# Variants of a minibinder against uridylate kinase

Target, uridylate kinase: MSARQASVRDIAQRLIAVSDGTNMRVAIDGRTASGKTTFADELGEELAALGRTAIRASVDGFHRPRAERYRRGRMSAEGYYRDARDHDAIVSLLLRPLAPGSDRLIRTQSFDLASDEPLNEEPQLIDADAILIVDGTFLQRPELAEHWDAVIFIDTDPALCLERGVQRDADGLGGQAPARLSYESRYQPAYELYETEAQPERTADVLVDNNNPADPHTTIRPDGRLGPP

Starting binder: GLGKKDFKKAMKYVDDLYEGVLLYISDNEDEYVDIISDKALENFLKELNKELEDFVKENAKSSLTSEDHKEKLTKITIKMFSQFVKDARQ

A model of the two together, with the target as the first chain:
């Protein structure tokens, strides 16, 4: 078992123990290109290997229409932070249905980016002991913060996020220079607004230092929701 | 022809023009948000970048100065962007 796999498994075991056989809503938060999606997928796989149903979602399924999300300009950092996602839909369709005593009927997406159209999919009934893992940016913002049962923050240095993100996204953004512009003008300044509002590194239950993905360093906040009993 | 230093300046200017188009759309989004989809913009920007880079590479050994390159690259950009907006409004 690699050092990375052992770290992910430890977090999975803590989630199972804290859940006490009920649903949990787990946020995997971090900067754009921090490695949060990979970590969320690995966590889901470890939960499944330990016999627990894991449900995967991303906030990327909950965008607003283009006219709304770009109302401050499509390169606006403030627009990206405040207008890109439908936070009411995230709460009502994904998070609140898994709160204690709720109906467990969720939707994992509300909007299709390619067509710029809302989706109206039937809700799915979730097992009473399933663990929902949601990855995304800005997950500890005030509109969402009270709805998580645990928050894991993937802590990757901004410079590494920029370099890794530009490498990953160049083709989809039209080249190396356009990708760098998006990170420097939109994504990283948007994170600064988020950091000011939510202080996400201070409020998360777990910090995962992912600067070296093969050997991450995990810090469990002692007074957090995944700390010792 | 362009020396190595001036070739780098011309290619940097290509990036500046690309950035300029994005920022111009963003600063004037009320005029563009309903007619320019994300996919249409992505496709346009790829074609623009290719056209501008090809111009610099194809004319690197010509008698054009660095300033001549900038002027012609700007003219190409304005022409291509004007046509893109015209097509989007149809």
């Amino acid at each position: 078992m690699s050092a990375r796999q052992a770290s992910v498994r430890d977090i999975a075991q803590r989630l199972i123990a804290v859940s006490d056989g009920t649903n949990m809503r787990v946020a995997i938060d971090g900067r754009t290109a921090s490695g949060k999606t990979t970590f969320a997928d690995e966590l889901g796989e470890e939960l499944a290997a330990l016999g627990r149903t894991a449900i995967r979602a991303s906030v990327d399924g909950f965008h607003r229409p283009r006219a709304e999300r770009y109302r401050r300009g499509r390169m606006s950092a403030e627009g990206y932070y405040r207008d890109a996602r439908d936070h009411d839909a995230i709460v009502s369709l994904l998070l609140r249905p898994l709160a204690p005593g709720s109906d467990r009927l969720i939707r994992t997406q509300s909007f299709d980016l390619a067509s710029d159209e809302p989706l109206n999919e039937e809700p799915q009934l979730i097992d009473a002991d399933a663990i929902l893992i949601v990855d995304g940016t800005f997950l500890q913002r005030p509109e969402l913060a009270e709805h998580w049962d645990a928050v894991i923050f993937i802590d990757t240095d901004p410079a590494l996020c920029l370099e890794r993100g530009v490498q990953r996204d160049a083709d989809g953004l039209g080249g190396q220079a356009p990708a760098r512009l998006s990170y420097e003008s939109r994504y990283q300044p948007a994170y600064e607004l988020y950091e000011t509002e939510a202080q996400p590194e201070r409020t998360a239950d777990v910090l995962v230092d992912n600067n070296n993905p093969a050997d991450p360093h995990t810090t469990i906040r002692p007074d957090g929701r995944l700390g010792p009993p | 022809g362009l020396g190595k230093k001036d070739f780098k300046k011309a290619m940097k200017y290509v990036d500046d023009l690309y950035e300029g188009v994005l920022l111009y759309i963003s600063d004037n989004e009320d005029e563009y948000v309903d007619i320019i989809s994300d996919k249409a913009l992505e496709n346009f920007l790829k074609e623009l970048n290719k056209e501008l880079e090809d111009f610099v590479k194809e004319n690197a050994k010509s008698s054009l100065t660095s300033e001549d390159h900038k002027e012609k690259l700007t003219k190409i950009t304005i022409k291509m962007f004007s046509q893109f907006v015209k097509d989007a409004r149809q």

All structures and shifts in binding described here are predictions, and none has been measured.

## Y18V and K46R

What do Y18V and K46R do to the starting binder?

They make it far more likely to bind, by the model. In binder helix 1, V18 keeps the contact with target P178, while E19, L22 and L23 gain contacts, perhaps because valine lets the helix settle closer. In helix 2, R46 keeps the hydrogen bond to target D171's backbone but leaves G174. Neither change is isolated, and both carry forward as the parent.

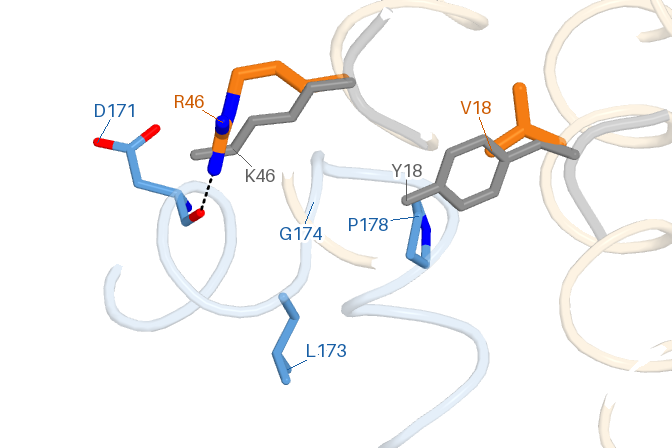
K46R and Y18V, with old side chains gray, new ones orange, and target D171, G174 and P178 blue. Each close-up shows one of several predicted models, with close polar atoms joined by dashes; a bond that most other predictions lack is treated as absent in the text.

## S37Q and L41Y

How does this parent respond to S37Q and L41Y?

Binding becomes far less likely, by the model. Binder S37, in the loop after helix 1, only grazes the target, whereas L41 in helix 2 rests against target R74. Tyrosine may crowd that arginine, but no reliable placement emerges to check.

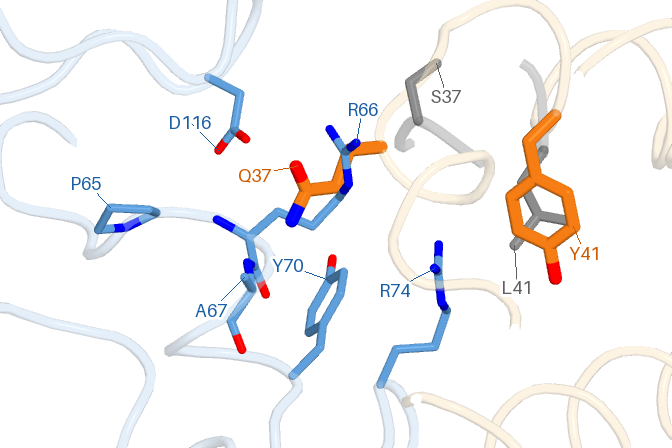
S37Q and L41Y overlaid on the parent's pose, near target R66 and R74.

## S26Y and E29Y

What if helix 1 takes two tyrosines, S26Y and E29Y?

The model finds binding much less likely and cannot settle on a complex. Binder S26 hydrogen bonds to the backbone of target R74 and M75, and binder E29 forms a salt bridge with R74. Large neutral rings probably suit neither role.

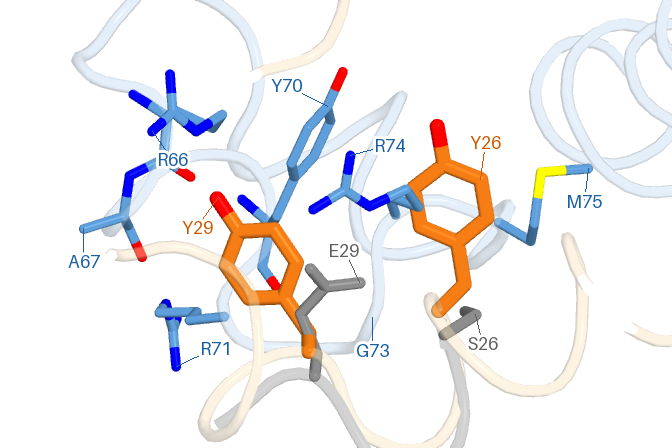
S26Y and E29Y overlaid on the parent's pose, near target Y70, R74 and M75.

## D15V and S26Y

How does S26Y fare with D15V instead?

This variant too is far less likely to bind, by the model, and its placement is uncertain. Binder D15, in helix 1, normally touches target A177. Suspicion falls on the recurring tyrosine, though valine may contribute.

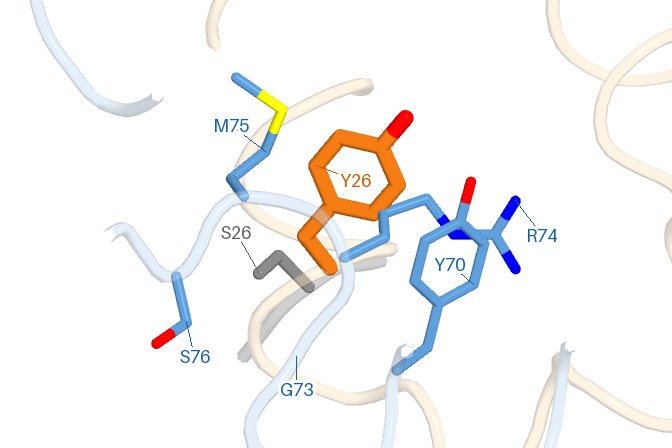
S26Y overlaid on the parent's pose, near target G73, R74 and M75.

## E29D and V33R

What follows from E29D with V33R?

Predicted binding is far less likely, with no dependable arrangement. Aspartate keeps the charge of binder E29 but may fall short of target R74. Binder V33, in the loop, lies against target R66 and Y70, where another arginine could be repelled.

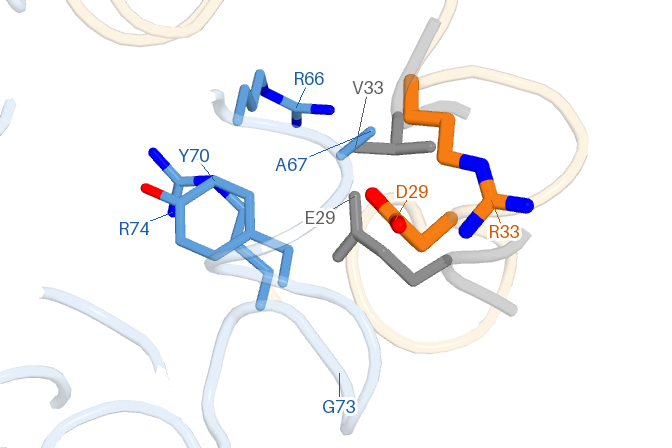
E29D and V33R beside target R66, Y70 and R74.

## I25Y and I36W

What is the effect of I25Y and I36W?

By the model, binding is much less likely and the geometry unresolved. Both binder isoleucines meet target R74, I25 by packing from helix 1 and I36 through a backbone hydrogen bond from the loop. Either ring might disturb that fit.

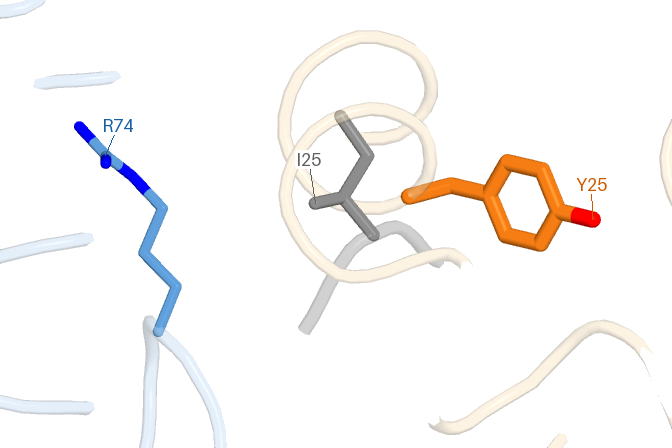
I25Y beside target R74.

## Y32F and R46N

Where do Y32F and R46N leave the binder?

It is far less likely to bind, by the model, and lacks a trustworthy pose. Binder Y32, ending helix 1, only brushes target R74. Binder R46 reaches the backbone of target D171, a distance asparagine may not span.

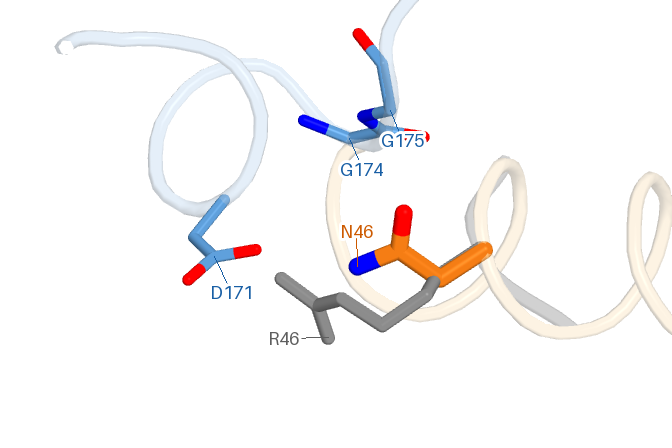
R46N overlaid on the parent's pose, near target D171 and G174.

## I25Y and L41S

What happens when I25Y accompanies L41S?

The modelled likelihood of binding drops sharply, leaving no clear complex. Binder I25 and L41 both press on target R74. Tyrosine may add too much bulk at one contact while serine removes nonpolar surface from the other.

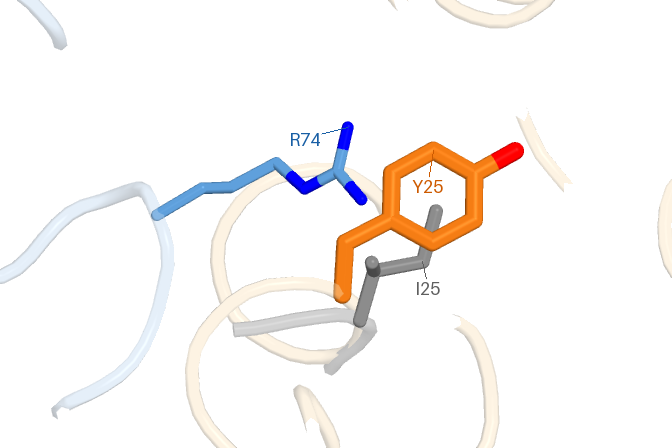
I25Y overlaid on the parent's pose, near target R74.

## I25W and L45H

How do I25W and L45H compare with the parent?

The variant is much less likely to bind, by the model, which cannot place it reliably. Tryptophan may crowd target R74. Binder L45, in helix 2, covers target G174 and P178, which offer a polar histidine little obvious benefit.

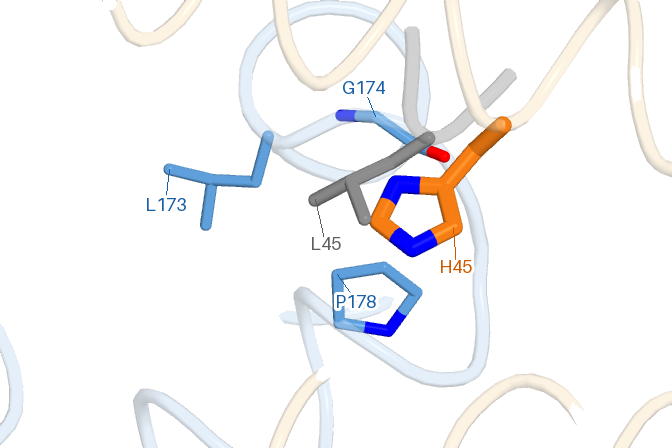
L45H overlaid on the parent's pose, near target G174 and P178.

## Y32W and L41E

What comes of Y32W with L41E?

Binding is far less likely, by the model. Glutamate at binder position 41 could in principle pair with target R74, but no convincing structure supports this. Leucine's packing may matter more, or tryptophan may not fit at binder position 32.

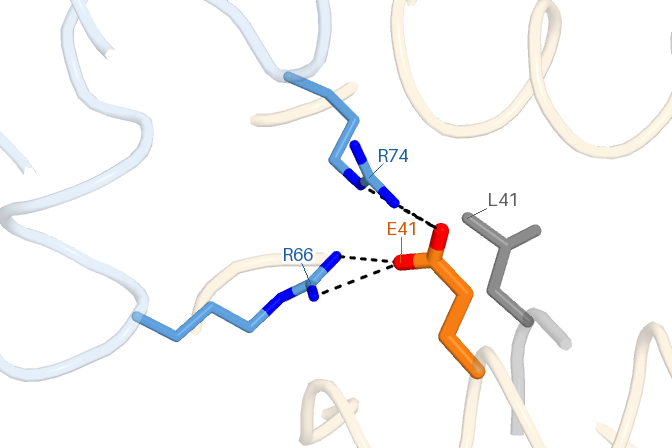
L41E beside target R66 and R74.

## S37Y and D38F

What do the neighbouring changes S37Y and D38F bring?

They leave binding much less likely in the model, with the pose undetermined. Binder D38, in helix 2, forms salt bridges with target R69 and R74 and a hydrogen bond with Y70. Phenylalanine's side chain can make none of these, so it is the likelier cause.

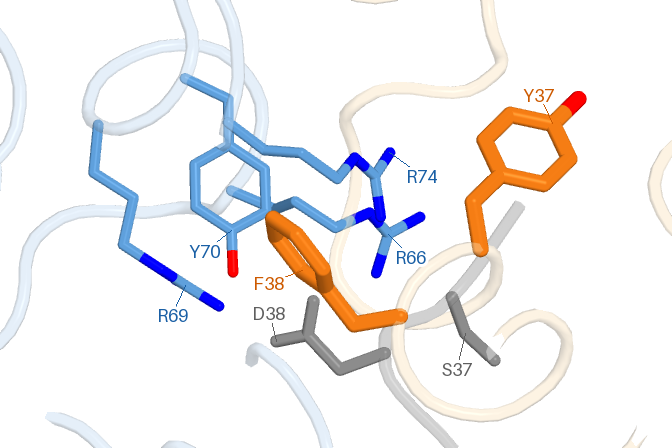
S37Y and D38F overlaid on the parent's pose, near target R69, Y70 and R74.

## E19K and V33D

How do the charge changes E19K and V33D play out?

The model rates this variant far less likely to bind. Binder K19 still touches target A177 and L181. Binder D33 gains a salt bridge with target R66 but loses valine's packing and backbone hydrogen bond, while binder L22 and I25 lose contact with target R74. The added charge pairing apparently cannot repay these losses.

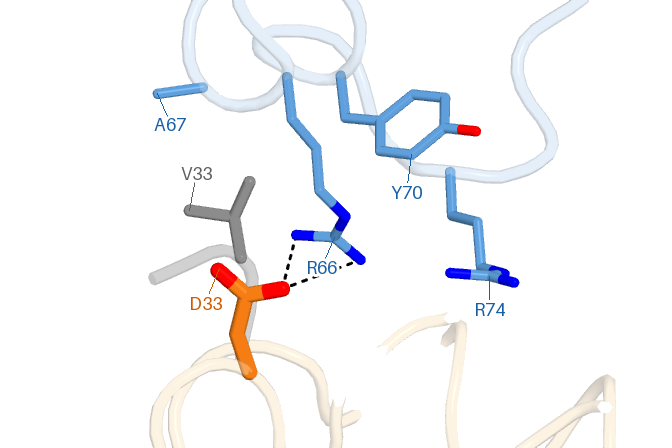
V33D beside target R66 and Y70.

## D15L and S26R

What about D15L together with S26R?

The computed chance of binding falls steeply, and no firm placement remains. Arginine at binder position 26 may be too large for serine's spot against the target backbone, and it brings positive charge near target R74. Leucine's effect beside target A177 cannot be separated.

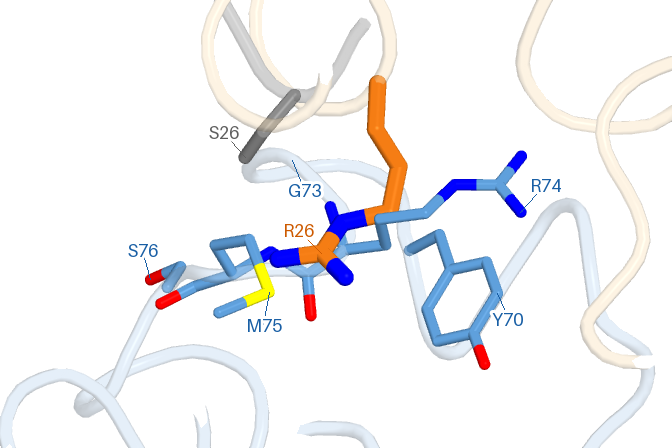
S26R overlaid on the parent's pose, near target R74 and M75.

## S26N and R46L

How does the binder take S26N and R46L?

It becomes far less likely to bind, by the model. Both old residues hydrogen bond to target backbone, whereas neither replacement holds a lasting contact. The binder shifts, and its L22 and I36 lose contacts with target R74. Even asparagine may be too big for position 26.

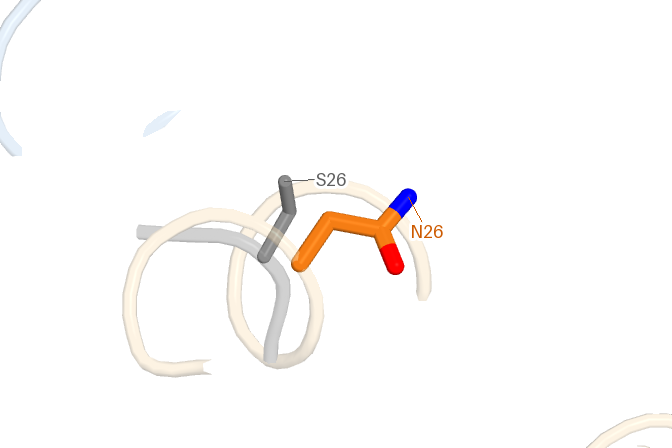
S26N with the parent overlaid on the new pose, and no target residue close enough to draw.

## V18T and E29Q

What results from V18T and E29Q?

By the model, binding is much less likely. Threonine resembles valine in shape, yet binder T18 only skims target P178. Binder Q29 keeps the hydrogen bond to target R74's backbone but loses the salt bridge, and nearby packing thins. Matching shape seems insufficient when polarity or charge differs.

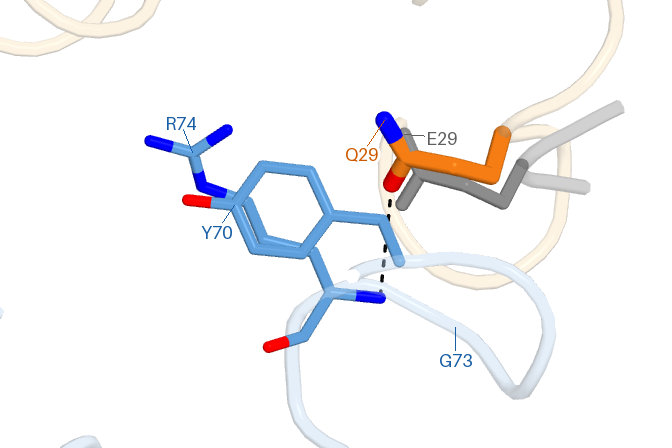
E29Q beside target Y70, G73 and R74.

## E19V and A42 in place of E42

What happens when E19V and E42A replace two glutamates?

The variant is more likely to bind, by the model. Binder V19 keeps the contacts with target A177 and L181. In helix 2, A42 keeps target L173 but leaves G172, and binder R46 gains packing against target D171. Nonpolar side chains plausibly suit these nonpolar partners, though neither change can be credited alone. Both carry forward into the new parent.

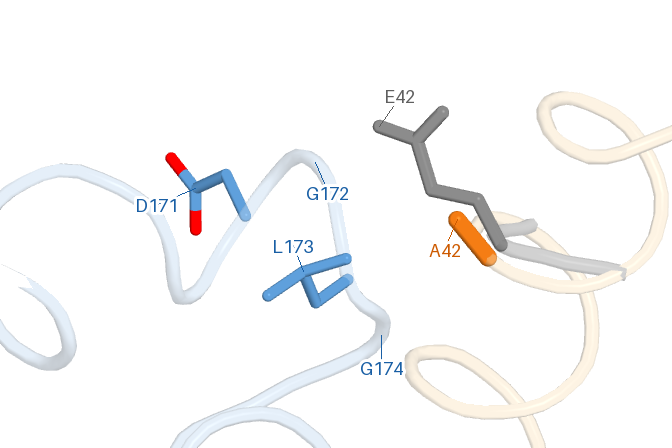
E42A beside target G172 and L173.

## I36F and R46K

How does the new parent respond to I36F and R46K?

It is about as likely to bind as before, by the model, so the parent stays. Binder F36 keeps the backbone hydrogen bond to target R74 but loses the one to R66. Binder K46 retains the bond to target D171's backbone and adds a salt bridge. Either long, basic residue seems workable, although the two changes could offset each other.

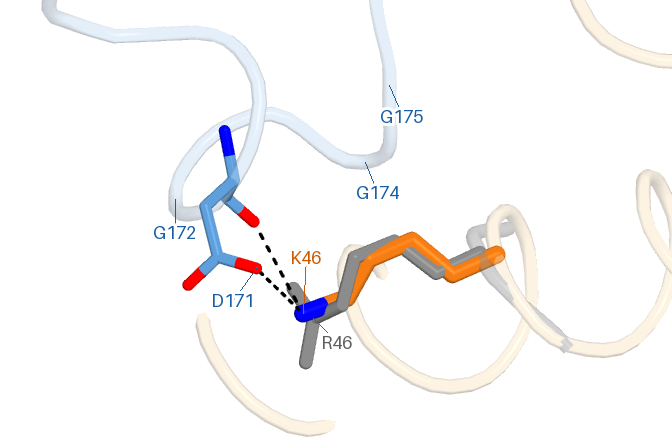
R46K beside target D171 and G174.

## D15M and Y32D

What do D15M and Y32D do?

They make binding far less likely, by the model, with no credible pose. Binder D15 touches only target A177, and binder Y32 hardly meets the target, so the contacts do not explain this result.

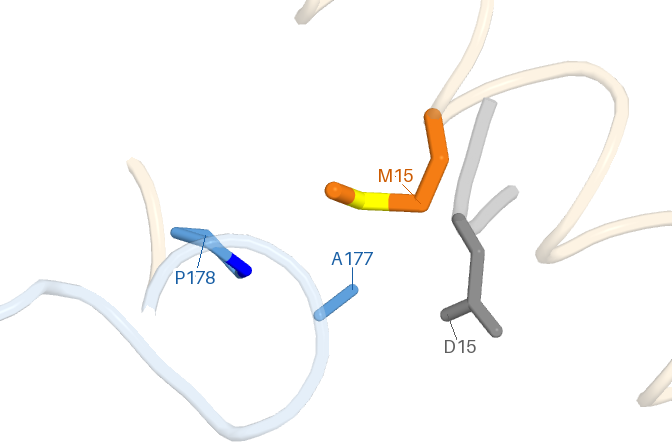
D15M overlaid on the parent's pose, near target A177 and P178.

## Y18V, E19V, E42A and K46R together

The best design carries these four changes and is far more likely to bind than the start, by the model.

Its sequence: GLGKKDFKKAMKYVDDLVVGVLLYISDNEDEYVDIISDKALANFLRELNKELEDFVKENAKSSLTSEDHKEKLTKITIKMFSQFVKDARQ

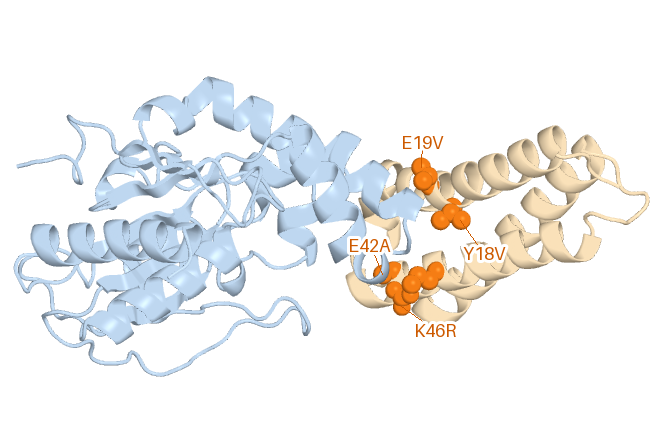
The final complex, with the target pale blue, the binder pale orange and the changed side chains as orange spheres.

The predictions favor a binder that surrounds target R74, with acidic E29 and D38 for salt bridges, a small S26 for hydrogen bonds to the target backbone, and aliphatic L22, I25 and L41 for packing. In the binder's loop, V33 and I36 add backbone hydrogen bonds. Against the target surface from L173 to L181, they favor nonpolar binder residues: V18, V19, L23, A42 and L45. At binder position 46 they favor arginine or lysine, reaching target D171.

Because the changes come in pairs, each preference is an inference. On that basis, the predictions favor avoiding extra bulk at binder positions 25 and 26, loss of charge at 29 or 38, added charge at 33, and replacement of the leucines at 41 and 45.